# Editing a minibinder against CbiX

The target is the cobalamin biosynthesis protein CbiX from Eubacteriales.

Target sequence: MKAILIIAHGSKVKETDLIMESYMNALKQRHPEVKFEKCYLQLMAPLLLDAVEKLYNEGVREIKAFPFFLFNGNHIKEDIPAELDSLKERFTDLKIEFLENIGFDEKLVDVICERVGL

Starting design, a 74-residue minibinder: QEYSRALLTARLLAERAARRLRNHPDEMPPRQRRDLERLVREYGEILARAEAGDPGAEERAAVLHDALQEVLSQ

Structure prediction before any mutation:
């Protein structure tokens, strides 16, 4: 069984989770046959371990992990890779592919243009 | 090595703290650095207690996780 794990930063601001749920609902509506899960690195549930454990207990053995970050900071470069490696040690038959973050994308330029009235 | 869930969650944050201390020591305020150093040492003590069969180690690990999360999020 395969799943897509969306990894976000997490914050003390509750609105963060409402926004993430909007993205998760949109993904599930577009691809109802795909198993999507979200998690946060900090401050909000579910945390990375919580989400990976839940997926594993549901029978998932292949995860594509997508970091929902615009920029490539210490979380992308160091923390997420190291923490995913630790989880593979606990779940030895689990395969995790760590995908590229958002970075630059022409679709984001379109969003900016729309928002500023261009 | 199979750890309890509480020990694993504390380990992930303790290792995150250790990486920042090792790789980016000048990118944090001195108070945050001192707090992370203390919490990483405390993780080592909790792990030793768990390996010795101390039944309180899991609750200590959960408390440590919350403290690490607080300091790391500053």
């Amino acid at each position: 069984m395969k799943a897509i794990l969306i990894i976000a930063h997490g914050s003390k601001v509750k609105e963060t989770d409402l926004i993430m749920e909007s993205y998760m609902n949109a993904l599930k509506q577009r691809h109802p046959e795909v198993k999507f899960e979200k998690c946060y690195l900090q401050l909000m549930a579910p945390l990375l371990l919580d989400a990976v454990e839940k997926l594993y207990n549901e029978g998932v053995r292949e995860i594509k992990a997508f970091p929902f970050f615009l920029f490539n900071g210490n979380h992308i470069k160091e923390d997420i890779p190291a923490e995913l490696d630790s989880l593979k040690e606990r779940f030895t038959d689990l395969k995790i592919e760590f995908l590229e973050n958002i970075g630059f994308d022409e679709k984001l330029v379109d969003v900016i243009c729309e928002r500023v009235g261009l | 090595q199979e750890y309890s869930r509480a020990l694993l969650t504390a380990r992930l944050l303790a290792e995150r703290a250790a990486r920042r201390l090792r790789n980016h020591p000048d990118e944090m305020p001195p108070r945050q650095r001192r707090d992370l150093e203390r919490l990483v040492r405390e993780y080592g003590e909790i792990l030793a207690r768990a390996e010795a069969g101390d039944p309180g180690a899991e609750e200590r690990a959960a408390v440590l996780h919350d403290a690490l999360q607080e300091v790391l999020s500053q």

Every structure and every verdict on binding below comes from computation, not from laboratory measurement.

## Design 1: R5M/E15R

R5M/E15R is predicted to impair binding, so the starting design stays the reference. Both positions lie on the binder's helix 1. In the reference, Arg5 forms salt bridges with the target's Asp50 and Glu53, while Glu15 only grazes Ser86. The variant has no reliable modelled pose, so its new contacts cannot be read. Methionine has no charge to offer those acids, which probably hurts, but the pair is not separated here.

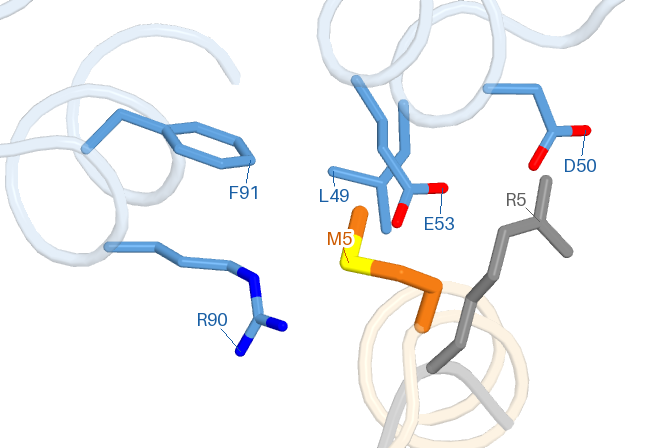
R5M, with the old side chain in gray, the new one in orange and target residues including Asp50 and Glu53 in blue. Each close-up shows one of several predicted models, with close polar atoms joined by dashes; the text counts only contacts that most of the models share.

## Design 2: R20P

R20P is predicted to impair binding severely, and the reference is unchanged. Arg20, on helix 1, makes a salt bridge with the target's Asp79. Proline cannot make one, and it also tends to break a helix when placed within it. Either effect could explain the loss; the model gives no trustworthy pose that would tell them apart.

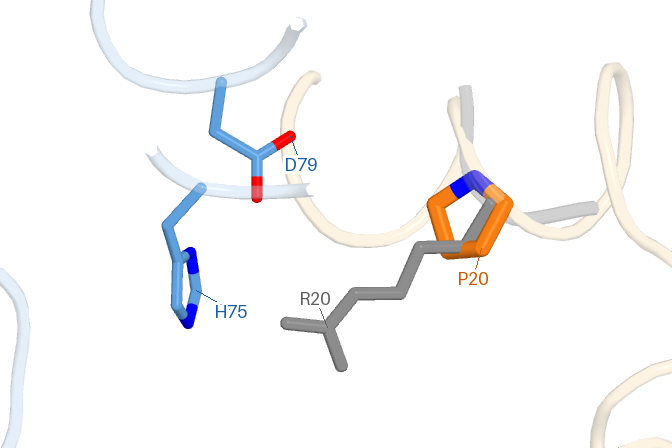
R20P, shown with the target's His75 and Asp79.

## Design 3: R19A/E27T

With R19A/E27T, predicted affinity decreases greatly, and the edits are dropped. Arg19, on helix 1, forms salt bridges with the target's Asp79 and Glu83 and packs against Ala82. Glu27, in the loop that follows, makes only slight contact with Asn74. Alanine removes both the charge and the reach of arginine, a likely cause of much of the damage, although E27T is present too and the variant's pose is uncertain.

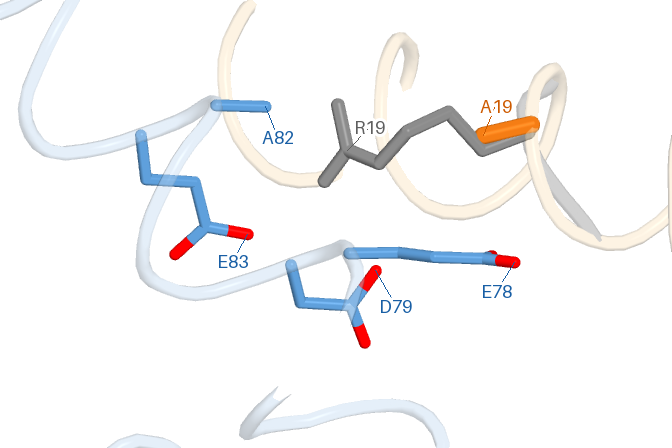
R19A, laid onto the earlier design's pose, near the target's Glu78, Asp79, Ala82 and Glu83.

## Design 4: L8F

L8F is predicted to improve binding and becomes part of the reference. Leu8, on helix 1, packs on the target's Leu49 and Arg90. Phe8 keeps both neighbors and also packs on Ser86 and Leu87. The larger, aromatic side chain probably covers more of this partly greasy surface. Since this is a single edit, the predicted gain belongs to it alone.

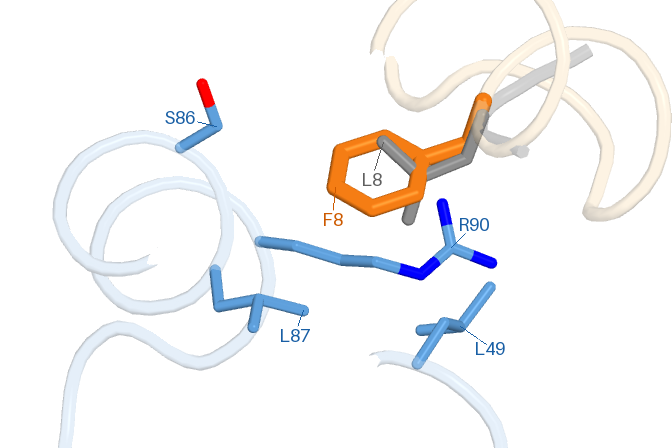
L8F, with the target's Leu49, Ser86, Leu87 and Arg90.

## Design 5: R16Q/E27L

The predicted effect of R16Q/E27L is strongly negative, and the reference stands. Arg16 sits midway along helix 1. Its side chain hydrogen-bonds to the backbone of the target's Leu41, packs on Asp79 and forms a salt bridge with Glu83. Glutamine is polar but uncharged, so it cannot replace that salt bridge. Glu27 touches Asn74 only lightly, yet its change to leucine cannot be ruled out as a contributor. No dependable pose emerges for the variant.

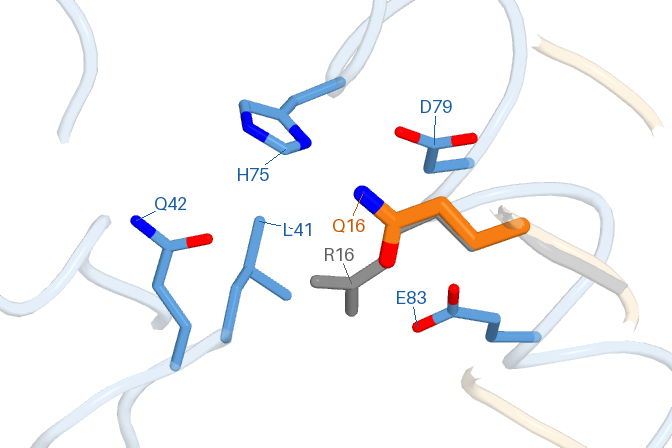
R16Q, laid onto the earlier design's pose, near the target's Leu41, Gln42, His75, Asp79 and Glu83.

## Design 6: R16F

R16F, made alone, is predicted to impair binding severely; it is not kept. The same arginine contacts are at stake: Leu41's backbone, Asp79 and Glu83. Phenylalanine has bulk but no charge, and it probably leaves the target's acids without a partner. The model does not place this variant with confidence, so what Phe16 might touch instead remains unknown.

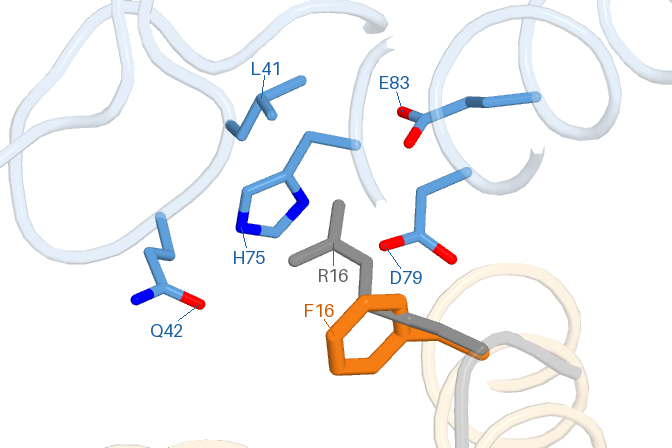
R16F, with target residues including Leu41, Asp79 and Glu83.

## Design 7: R11E/N23V

R11E/N23V is predicted to weaken binding by a large margin, leaving the reference as it was. Arg11, on helix 1, pairs with the target's Glu89 in a salt bridge. Glutamate there would set negative against negative, a plausible source of repulsion. Asn23, near the end of the same helix, makes marginal contact with Glu78, and valine gives up its polarity. The edits are not tested apart, and the pose is unresolved.

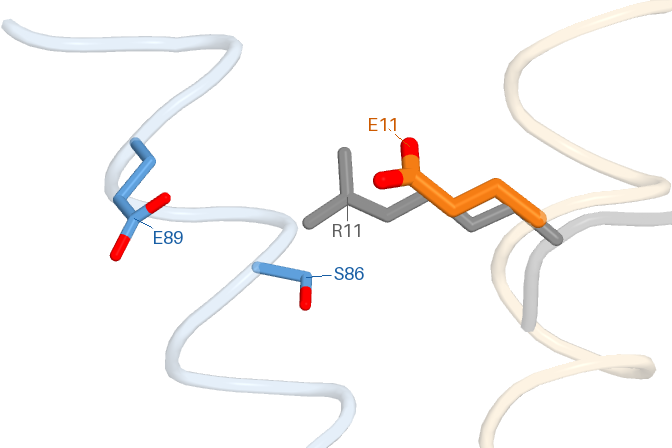
R11E, beside the target's Ser86 and Glu89.

## Design 8: L12F/Q69K

For L12F/Q69K, predicted affinity falls sharply, and neither edit is carried forward. Leu12, on helix 1, packs on the target's Glu83. Gln69, on helix 3, lightly touches Gln42, Leu43 and Leu47. Phenylalanine may be too large for its site, but lysine could equally be at fault. Without a confident pose, the contacts do not settle the matter.

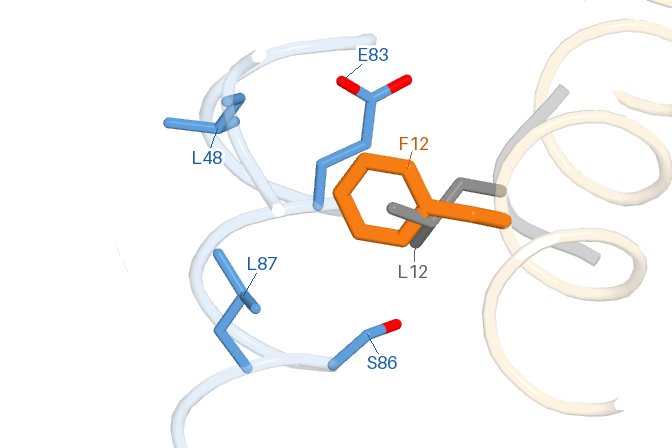
L12F, with the target's Leu48, Glu83, Ser86 and Leu87.

## Design 9: R16A

R16A is predicted to impair binding severely, and the reference remains. The edit trims Arg16 to a small, uncharged side chain that cannot form the salt bridge with the target's Glu83 or the side-chain hydrogen bond to Leu41's backbone. Alanine and phenylalanine, each tried alone here, differ greatly in size but both lack a charge, so the missing charge is the likelier common problem. This variant, too, lacks a well-defined pose.

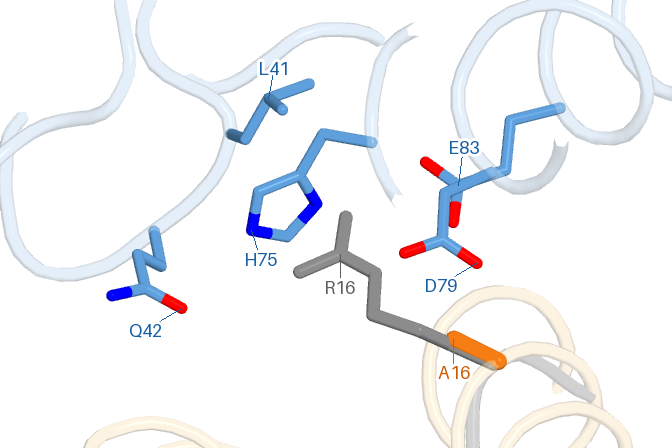
R16A, laid onto the earlier design's pose, with target residues including Leu41, Asp79 and Glu83.

## Design 10: R5M/R16F

R5M/R16F is predicted to be far weaker than the reference, which does not change. Arg5 now packs on the target's Leu49 as well as forming salt bridges with Asp50 and Glu53; Arg16 holds its usual contacts. Both edits remove positive charge facing acidic residues. Because R16F alone is already severely damaging, this design says little about how much R5M adds. Its pose is not confidently modelled.

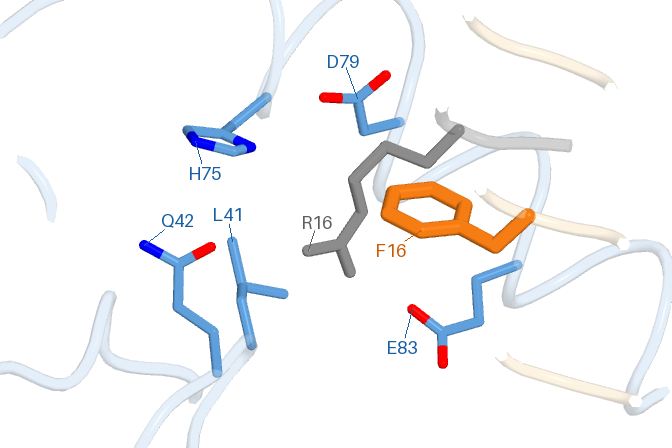
R16F in the design that also carries R5M, near the target's Leu41, Gln42, His75, Asp79 and Glu83.

## Design 11: Q69M/S73T

Q69M/S73T is predicted to improve binding, and both edits enter the reference. They lie on helix 3, facing a target loop. Where Gln69 made only light contact, Met69 packs firmly on the target's Gln42 and Leu47. Ser73 packs on Leu43; Thr73 packs on Gln42 as well. More nonpolar surface probably suits the leucines here, but the two edits share the credit.

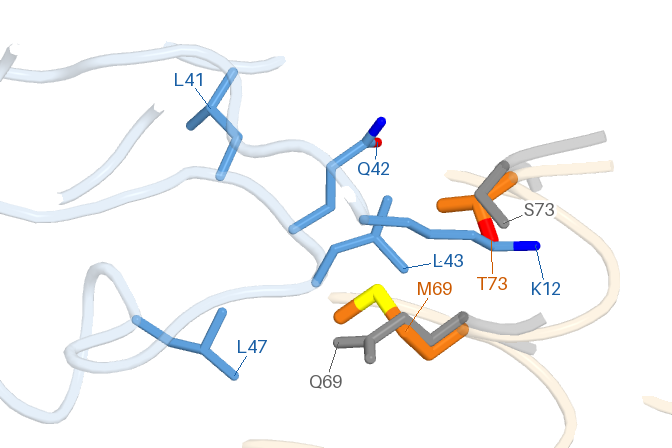
Q69M and S73T, with target residues including Gln42, Leu43 and Leu47.

## Design 12: R11N/T73Y

R11N/T73Y has a strongly negative predicted effect, so Arg11 and Thr73 stay. Tyr73 keeps the packing on the target's Gln42 and Leu43 and adds His75, while Arg20 gains a salt bridge with Asp79. On the other side of the ledger, Asn11 loses Arg11's light contacts with Ser86 and Glu89. Losing a positive charge beside Glu89 may matter more than the added contacts, though T73Y is not cleared of blame.

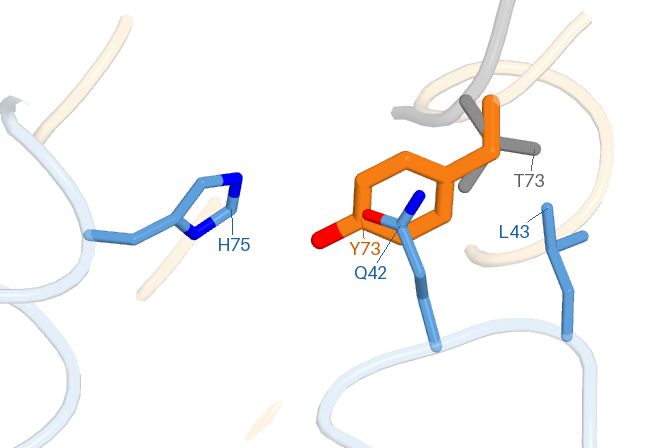
T73Y, with the target's Gln42, Leu43 and His75.

## Design 13: A6P/E27Q

A6P/E27Q leaves predicted binding about the same, and the reference is retained. Ala6, near the start of helix 1, has no steady contact with the target, and neither does Pro6. In the loop, Gln27 brushes the target's Asn74 just as Glu27 does. With the contacts essentially unchanged, a flat result is unsurprising.

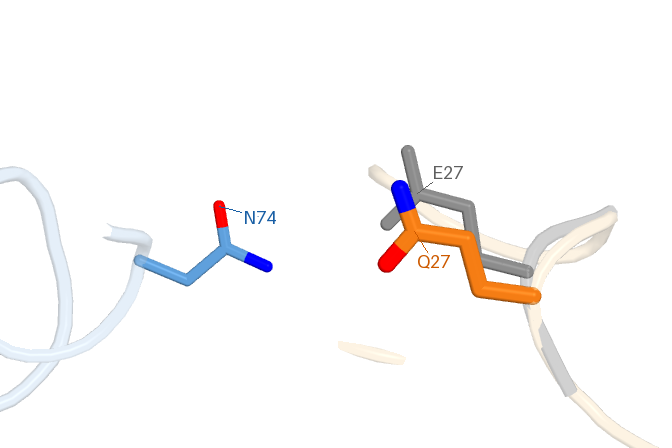
E27Q, next to the target's Asn74.

## Design 14: T9I/R19K

T9I/R19K is predicted to impair binding severely and is set aside. Ile9 still packs on the target's Leu49, as Thr9 does. Lys19, however, loses Arg19's salt bridges with Asp79 and Glu83 and its packing on Asp79 and Ala82, resting on Glu78 instead. Arg16 gains a hydrogen bond to Gln42. Lysine keeps the positive charge, so charge alone seems insufficient at position 19; arginine's larger, multi-pronged head group may be needed.

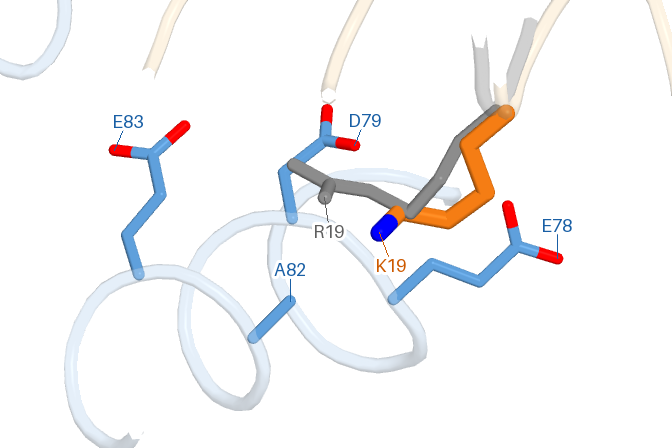
R19K, with the target's Glu78, Asp79, Ala82 and Glu83.

## Design 15: Y3P

Y3P is predicted to make essentially no difference, and the reference keeps Tyr3. This residue sits in the loop before helix 1, where its backbone hydrogen-bonds to the target's Arg90. Pro3 preserves that bond. Because the contact comes from the backbone, the side chain probably matters little.

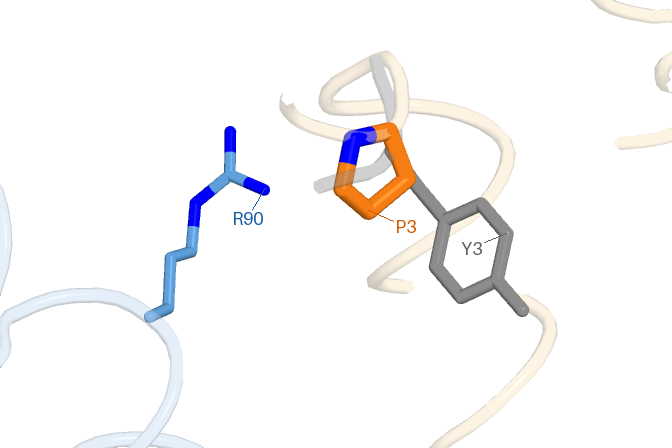
Y3P, beside the target's Arg90.

## Design 16: F8L/N23F

F8L/N23F is predicted to impair binding, and Phe8 stays in the reference. Leu8 retains packing on the target's Leu49 and Arg90 but loses Ser86 and Leu87, and Arg5 no longer packs on Leu49. Phe23 gives up Asn23's slight contact with Glu78. The smaller side chain at position 8 probably covers less surface, in keeping with L8F on its own, but N23F may contribute.

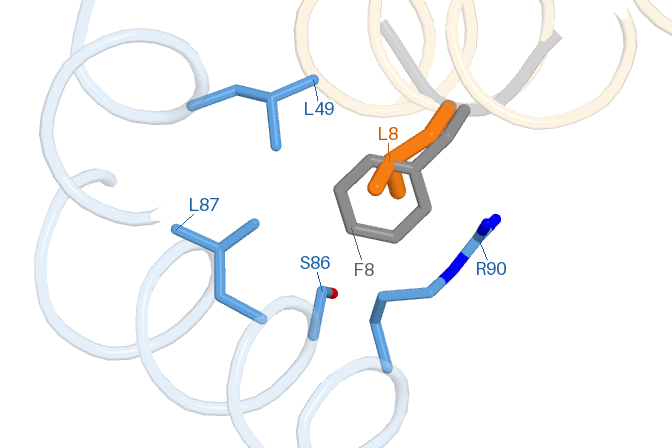
F8L, with the target's Leu49, Ser86, Leu87 and Arg90.

## Design 17: T9A/E58D

With T9A/E58D, predicted affinity increases, and both edits join the reference. Ala9 touches the target's Leu49 more lightly than Thr9 did. Position 58, on helix 3, has no steady target contact before or after. Elsewhere, Glu27 gains a hydrogen bond to Asn74. These contacts do not clearly explain the improvement, and neither edit can claim it alone.

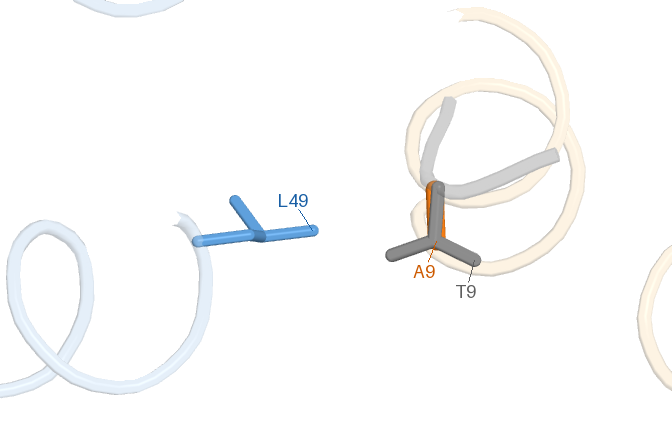
T9A, near the target's Leu49.

## The final design

The last reference is the best design overall, carrying L8F, Q69M, S73T, T9A and E58D: QEYSRALFAARLLAERAARRLRNHPDEMPPRQRRDLERLVREYGEILARAEAGDPGADERAAVLHDALMEVLTQ

It is predicted to bind far better than the starting design, with a confidently modelled interface.

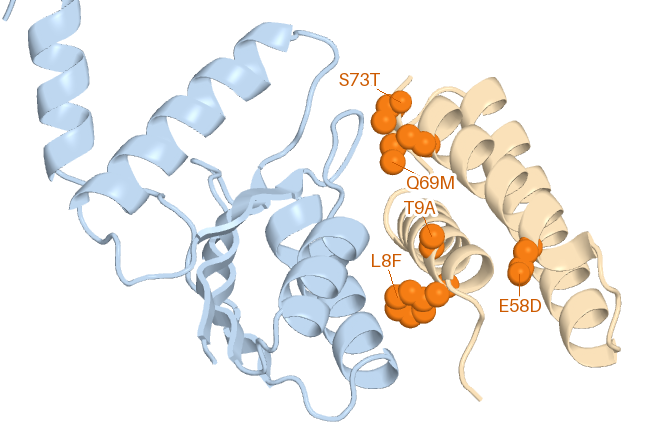
The whole final complex, with the target in pale blue, the binder in pale orange and the side chains that differ from the start as orange spheres.

## What this target wants from a binder

The predictions favor a helix lined with arginines against the target's acidic surface. Position 16 offers the clearest lesson: alanine and phenylalanine each fail alone, and glutamine fails alongside another edit. Keep arginine there, facing Asp79 and Glu83. Position 19 also favors arginine, since designs with alanine or even lysine fare far worse, though each carries a second edit. Arginine at 11, near Glu89, and at 5, near Asp50 and Glu53, looks valuable with the same caution. At position 20, avoid proline; whether the charge itself is essential remains untested.

Between these charges, position 8 favors a large aromatic side chain to cover Leu49, Ser86, Leu87 and Arg90. On helix 3, methionine at 69 and threonine at 73 are favored together against Gln42, Leu43 and Leu47. Lysine at 69 and tyrosine at 73 appear only in failing pairs, so they are suspect rather than excluded, as is phenylalanine at 12.

Some positions are forgiving. Position 3 contributes through its backbone and accepts proline, while proline at 6 and glutamine at 27 together change little. Alanine at 9 with aspartate at 58 is favored, for reasons the contacts leave open. Above all, avoid giving up positive charge along helix 1, and do not assume that a bulkier side chain or an extra contact will make up for it.